Designing a minibinder against an archaeal DtxR-family repressor

The chemical problem at this site was to cover a greasy, largely helical patch of methionine, leucine and isoleucine while accommodating the arginines and acidic residues around it. Nonpolar side chains benefit from burial, whereas charged ones need water or a polar partner. The target was an archaeal iron (metal) dependent repressor of the DtxR family, or possibly one domain of it.

Target sequence: MITEVEGKYIMAIYEAQMNGIVGIGPKKMAEIMNVKRPTAYEVLNKLAGMGYLKKDMGKYTLTEEGMALARRVVRNHRIIETMLYRMGIEADRACTIASRIQVNIEDDVVELICNRLGNPKECPHGRPIPEGVDK

Starting binder, 84 residues: QKEEIKEIKKVFEELLKVAEDNEDYKIFVEMLYKFFKNNKIKIVIQVAKEIAEYTKNNAKDKEFYELLKRLLKVLKKLEKLLKQ

The predicted pose of the binder on its target:
């Protein structure tokens, strides 16, 4: 199981890859996360040691296991974000709250919420919600 | 601890009642309850605080806000007791 912070790192690399950016190094990650470079380096190396990232030429990309995790975390995030947005919460605030939940919500709860929302295909920011892999 | 759990369940029932005409509020309350049932007390406290701050300034949501405040009070008491 990964932490809330580690989930944010995974999401950032996922979104970079979806936009055609191959890998993120510690300097860029530190800027994205608003942390010192050694802090970003430690988190990236921990995630690599867990098998979710691979390091090449100073940049980190998602492994197959990392991509599977990233799709799950992103799905959880965007479903929770959509629920909160429909409650009337501003989209950026909904995103912030979703980031606190996204790694700790159980798959059956996420799927229940998704079904009750009408199986939305996009989040409030217009980004696609990854398909669920569970039945 | 038993009395706190009973009060928490009562507050969830009242939250569902207040939310009965708003499907989105119902989904939210049901999500919080599932976290509570799965012993994710810290997450329930964090999320309930965020929503309570949002609803504080909406007169239409005042009853929902007051119930969230009541829920938070009892959840924090329960969390403290479980640390002992």
């Amino acid at each position: 199981m990964i932490t809330e912070v580690e989930g944010k790192y995974i999401m950032a690399i996922y979104e970079a890859q979806m936009n055609g950016i191959v890998g993120i190094g510690p300097k860029k990650m530190a800027e994205i996360m608003n942390v010192k470079r050694p802090t970003a380096y430690e988190v990236l190396n921990k995630l690599a040691g867990m098998g979710y990232l691979k390091k090449d030429m100073g940049k980190y990309t998602l492994t197959e296991e990392g991509m599977a995790l990233a799709r799950r975390v992103v799905r959880n995030h965007r479903i929770i974000e959509t629920m909160l947005y429909r409650m009337g919460i501003e989209a950026d605030r909904a995103c912030t709250i979703a980031s606190r939940i996204q790694v700790n919500i159980e798959d059956d709860v996420v799927e229940l919420i998704c079904n009750r929302l009408g199986n939305p295909k996009e989040c409030p920011h217009g980004r696609p919600i990854p398909e669920g892999v569970d039945k | 601890q038993k009395e706190e759990i009973k009060e928490i369940k009562k507050v969830f029932e009242e939250l569902l009642k207040v939310a009965e005409d708003n499907e989105d509020y119902k989904i939210f309350v049901e999500m919080l309850y599932k976290f509570f049932k799965n012993n994710k007390i810290k997450i329930v406290i964090q999320v309930a605080k965020e929503i309570a701050e949002y609803t504080k300034n909406n007169a239409k949501d005042k009853e929902f806000y007051e119930l969230l405040k009541r829920l938070l009070k009892v959840l924090k008491k329960l969390e403290k007791l479980l640390k002992q």

The structures and binding changes described here are a model's predictions, not observations. The binder faced the target mainly with helices 2 and 3. Each mutant was made from the best design so far and compared with it, and mutations always refer to the binder.

1. Given Y54H, the binder was predicted to bind the target better. In helix 3, Tyr54 had rested against the target's loop residues Gly88 and Ile89 and hydrogen-bonded to the Gly88 backbone. His54 kept the packing without that bond. A smaller ring may have suited the loop, although the contacts alone did not account for the gain. Y54H was carried forward.

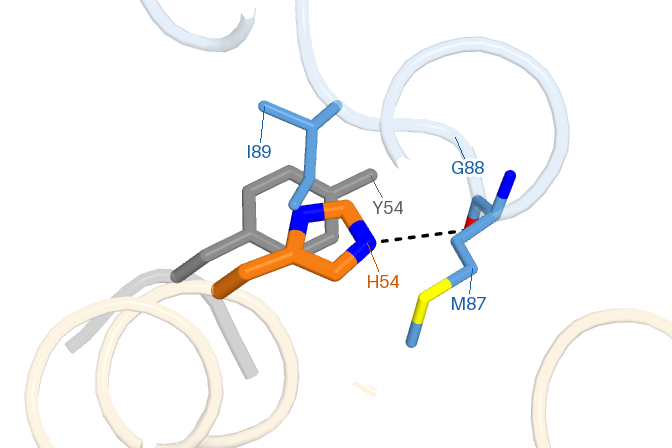
Y54H beside the target's Met87, Gly88 and Ile89, with the old side chain gray, the new one orange and target residues blue. Here and below, any dashes link polar atoms that lie close in one sampled model; the description keeps to bonds found in a majority of the models.

2. After K40R/H54F, the modelled interface was about as stable as before. In a binder loop, Arg40 kept lysine's hydrogen bond to the backbone of target Asn104, packed against that residue and added a salt bridge to target Glu106. Phe54 covered the same target loop as histidine, while binder Ile51 lost touch with target Ile89. Gains and losses may have cancelled. Neither mutation was kept.

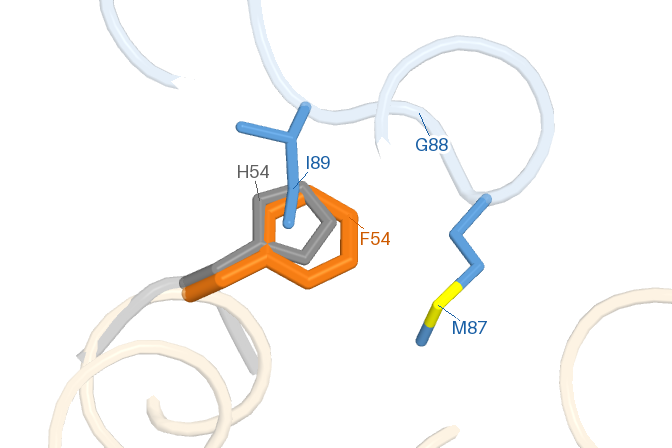
H54F beside the target's Met87, Gly88 and Ile89.

3. For I27L, predicted binding roughly equalled that of the best design so far. In helix 2, Ile27 lay against the target's Met83, Ile113 and Arg116, and leucine reached Leu117 as well. Elsewhere, binder Lys34 gained contact with target Leu112, and binder Lys40 lost its bond to the target backbone. The patch apparently accepted either isomer, and Ile27 stayed.

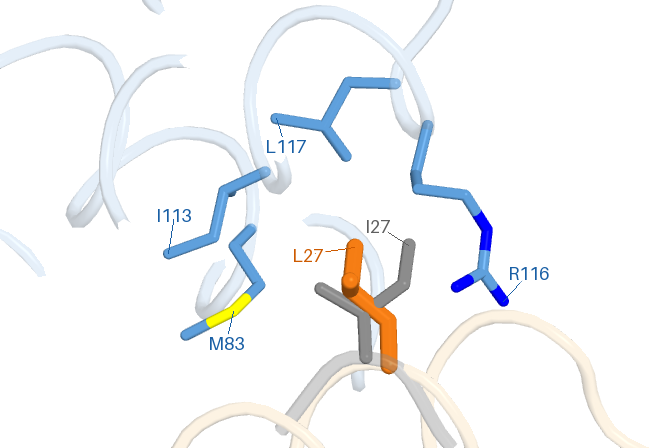
I27L among the target's Met83, Ile113, Arg116 and Leu117.

4. With K9E/D61Y introduced, the computed affinity rose. Neither position 9 in helix 1 nor position 61 in a loop touched the target steadily, before or after. Binder Ile51 did gain contact with target Met87, so an indirect effect on packing was possible, but the contacts offered no direct explanation. Both mutations were carried forward.

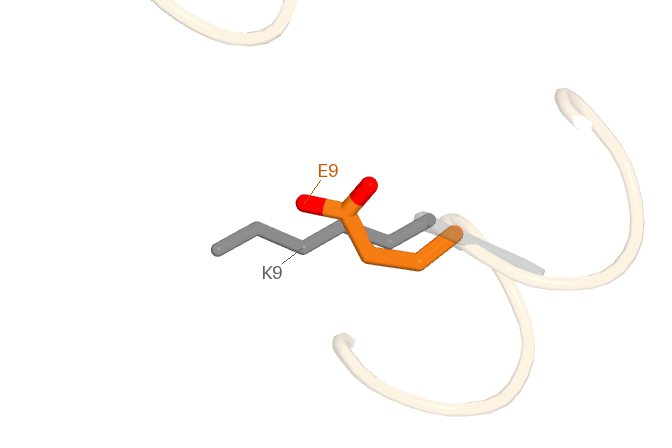
K9E, with no target residue close enough to be drawn.

5. The I43N/I51L mutant was predicted to bind far worse. In helix 3, Ile43 had packed against the target's Ile101 and Asn104, and Asn43 retained only Ile101. Leu51 kept target Met87 but lost Ile89. Setting a polar amide against a hydrocarbon surface may have been costly, as may the thinner packing, but the two mutations' effects could not be separated. Both were discarded.

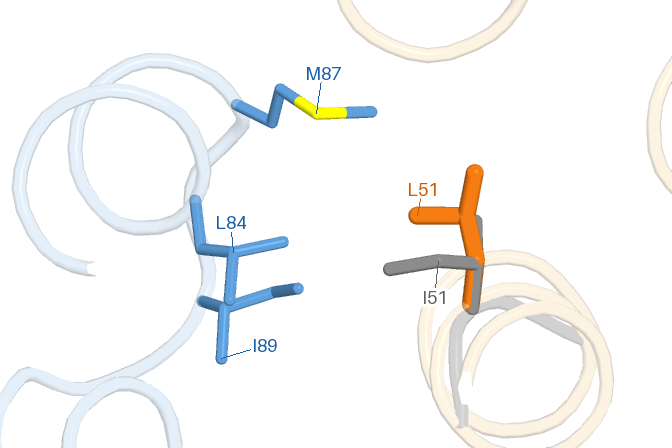
I51L near the target's Leu84, Met87 and Ile89.

6. As for K34R/I43L, the binder ended up with better predicted binding. In helix 2, Arg34 preserved lysine's contact with target Val109 and added a salt bridge to target Asp108. Leu43 only grazed the target's Arg100, Ile101 and Asn104, where isoleucine had packed against the last two. Arginine's long reach and broad charged group offered a plausible explanation, although it was never tested alone. Both mutations were carried forward.

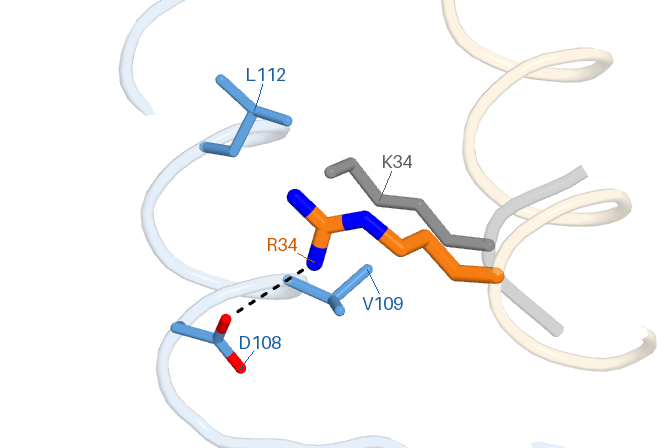
K34R beside the target's Asp108, Val109 and Leu112.

7. Given I27L/I45A, the binder was expected to bind no differently. Leu27 again added target Leu117 to the existing contacts, while position 45 in helix 3 made no lasting target contact as either isoleucine or alanine. Trimming a side chain outside the interface seemed to matter little. The pair was not kept.

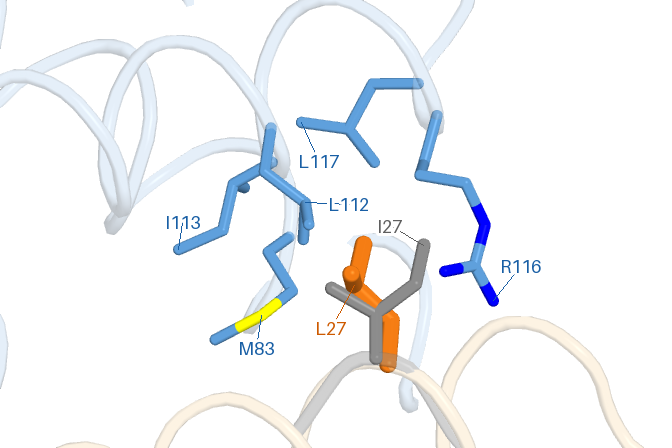
I27L with the target's Met83, Leu112, Ile113, Arg116 and Leu117.

8. After I27L alone, now in the design carrying Arg34, the interface was predicted to be about as stable as before. Leucine once more reached target Leu117, while binder Met31 lost contact with target Ile105. Touching an additional residue evidently did not guarantee a better interface, and Ile27 remained.

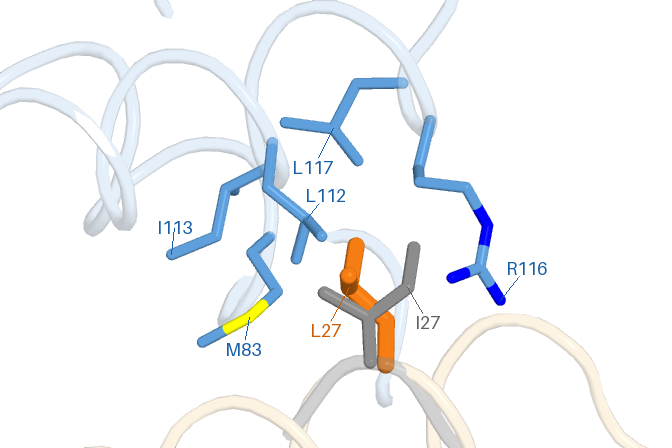
I27L facing the target's Met83, Leu112, Ile113, Arg116 and Leu117.

9. For I27A/E30T, computed binding was about level with the best design so far. Despite its size, Ala27 still touched the target's Met83, Ile113 and Arg116. One turn along helix 2, Thr30 gave up glutamate's salt bridge to target Arg116 and leaned on target Leu112. Binder Met31 and Leu43 also gained packing against the target's Val109 and Asn104, respectively. Neither bulk at position 27 nor the salt bridge seemed essential, though compensation was possible. The mutant was set aside.

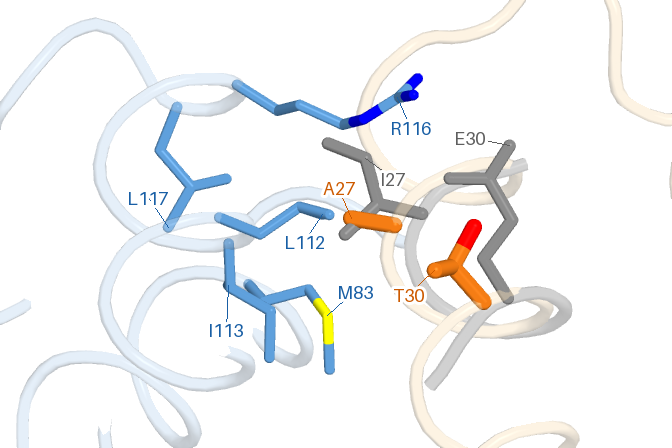
I27A/E30T near the target's Met83, Leu112, Ile113, Arg116 and Leu117.

10. With Y25S/N38K introduced, predicted affinity fell sharply. In helix 2, Tyr25 had covered target Met87, which serine scarcely reached. Lys38 replaced asparagine's hydrogen bond to target Glu106 with salt bridges to Glu106 and Asp108, and packed against Glu106 and Val109. Meanwhile binder Arg34 lost its bridge to Asp108, and binder Ile51 and Met31 lost the target's Met87 and Ile105, respectively. Reduced cover of Met87, or two cations competing for one acid, may have outweighed the new contacts here and elsewhere. Neither mutation was kept.

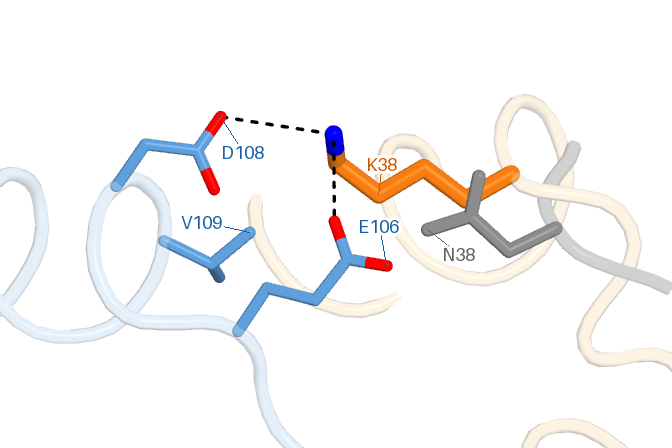
N38K beside the target's Glu106, Asp108 and Val109.

11. The E23L/I27L/E30I mutant was predicted to bind better. Both helix 2 glutamates had formed salt bridges with target Arg116. Now Leu23 packed against that arginine, Leu27 extended to target Leu117, and Ile30 brushed target Leu112. Binder Lys26 no longer sat near the like-charged Arg116, and binder Asp24 gained a salt bridge to target Arg86, although binder Lys40 lost polar contacts. Exposed salt bridges often contribute little because water competes for both partners, so nonpolar cover may have served better here. I27L alone had been neutral, which pointed to the other two mutations or to the combination. All three were carried forward.

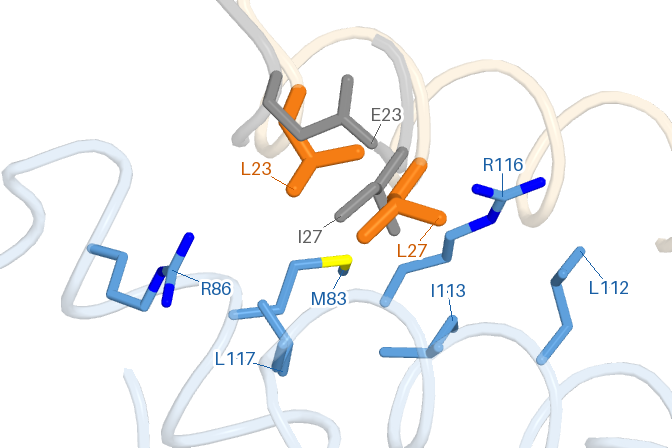
E23L and I27L with the target's Met83, Arg86, Leu112, Ile113, Arg116 and Leu117.

12. As for R34M/L43Y/H54V, the binder ended up far worse in predicted binding. Met34 kept target Val109 but could not replace arginine's salt bridges to the target's Glu106 and Asp108. Tyr43 traded target Arg100 for Ile101 and hydrogen-bonded to Asn104. Val54 touched only target Ile89, losing Gly88 and the hydrogen bond that histidine by then made to the Met87 backbone. Polar contacts lost at two separate places plausibly explained the drop, though no single mutation could be blamed. All were discarded.

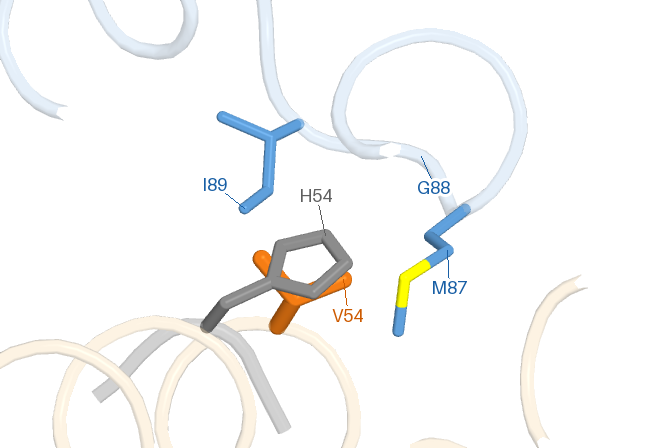
H54V beside the target's Met87, Gly88 and Ile89.

13. Given M31F, the binder was expected to bind far worse. In the middle of helix 2, Met31 had nestled among the target's Met83, Ile101, Ile105, Val109 and Ile113. Phenylalanine lost Val109, and binder Leu23, Asp24 and Phe28 each lost a target contact too. This single mutation suggested that a rigid ring displaced the helix where a flexible, unbranched chain had fitted. Met31 was retained.

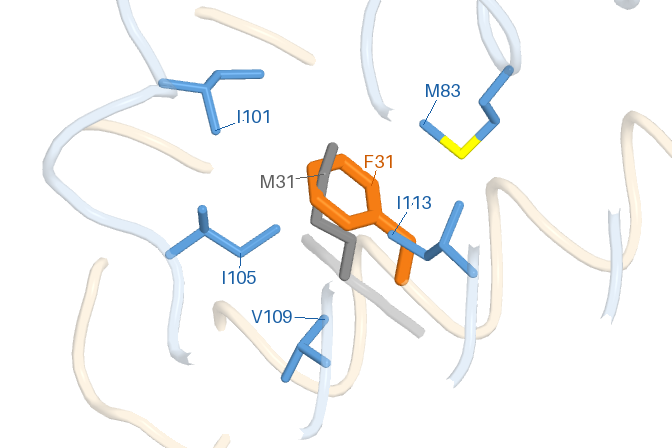
M31F among the target's Met83, Ile101, Ile105, Val109 and Ile113.

14. After D24S, the modelled interface was about as stable as before. In helix 2, Ser24 gave up the salt bridge to target Arg86 but still lay against that residue and also touched Met87. Farther away, binder Arg34 lost packing against target Glu106, and binder Lys40 lost a hydrogen bond to target Asn104. The bridge to Arg86 appeared dispensable, but with nothing gained, Asp24 stayed.

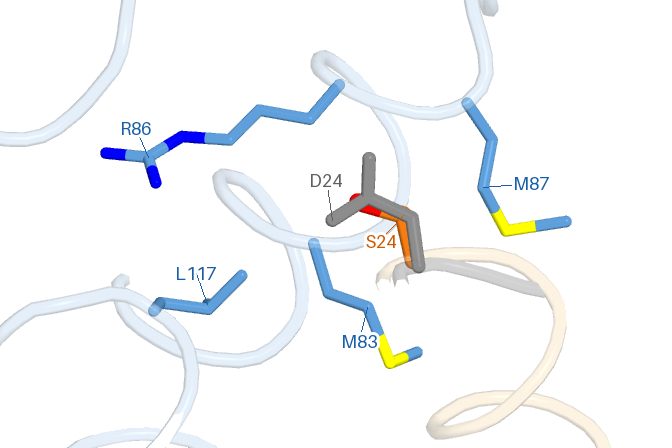
D24S near the target's Met83, Arg86, Met87 and Leu117.

15. For Q46W, predicted binding matched that of the best design so far. In helix 3, Gln46 had only skimmed target Arg100, whereas tryptophan packed against both Arg100 and Ile97. The added surface may have been too peripheral to matter. The mutation was not kept.

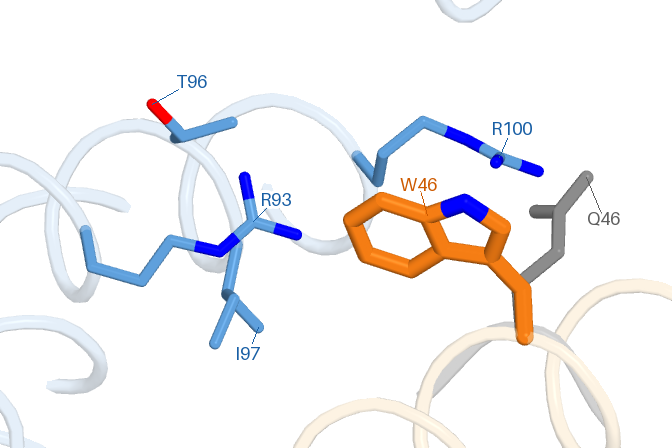
Q46W near the target's Arg93, Thr96, Ile97 and Arg100.

16. With D24Y/F28Y introduced, the computed affinity held steady. Tyr24 exchanged the salt bridge for broader packing against the target's Arg86, Met87 and Leu117. Also in helix 2, Tyr28 kept target Met87 but lost Met83, and binder Leu27 lost Leu117. Nonpolar contact seemed to have been redistributed without net benefit, and the pair was dropped.

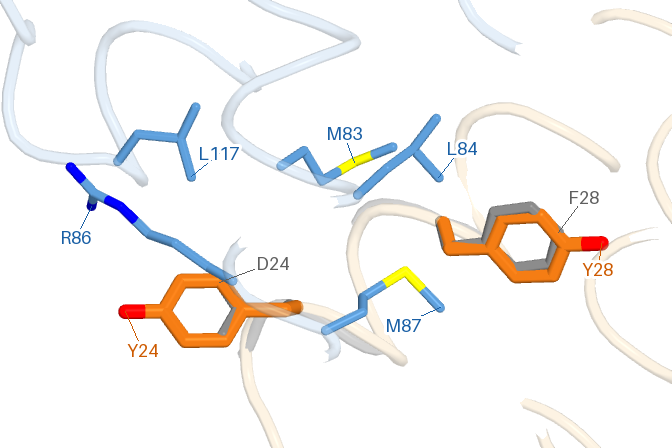
D24Y/F28Y with the target's Met83, Leu84, Arg86, Met87 and Leu117.

The best design overall was mutant 11, which carried K9E/E23L/I27L/E30I/K34R/I43L/Y54H/D61Y. It was predicted to bind far better than the starting design, and its interface was modelled with confidence.

Final binder: QKEEIKEIEKVFEELLKVAEDNLDYKLFVIMLYRFFKNNKIKLVIQVAKEIAEHTKNNAKYKEFYELLKRLLKVLKKLEKLLKQ

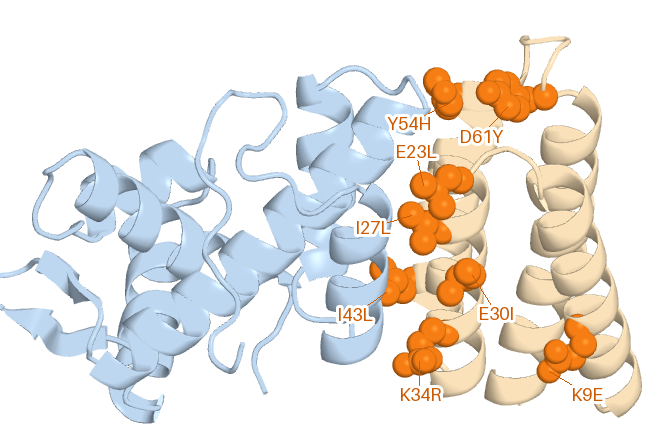
The final complex, with the target pale blue, the binder pale orange and side chains that differ from the start as orange spheres.

The predictions favored a nonpolar center built on the binder's flexible Met31, with Phe35 and Val47 against target Ile101 and Tyr25, Phe28 and Ile51 over target Met87. Near the target's Arg116 and Leu112, they favored aliphatic side chains at binder positions 23, 27 and 30, taken together. At the edges, they favored histidine over tyrosine at position 54 against the target's Gly88 loop, and Arg34 facing the target's Glu106 and Asp108, a gain shared with Leu43. Binder positions 24, 27 and 46 tolerated substitution.

The clearest thing to avoid, by prediction, was phenylalanine at binder position 31. The combinations I43N/I51L, Y25S/N38K and R34M/L43Y/H54V were also strongly disfavored, which argued for keeping the target's nonpolar patch covered and preserving the binder's pairing with its acidic edge.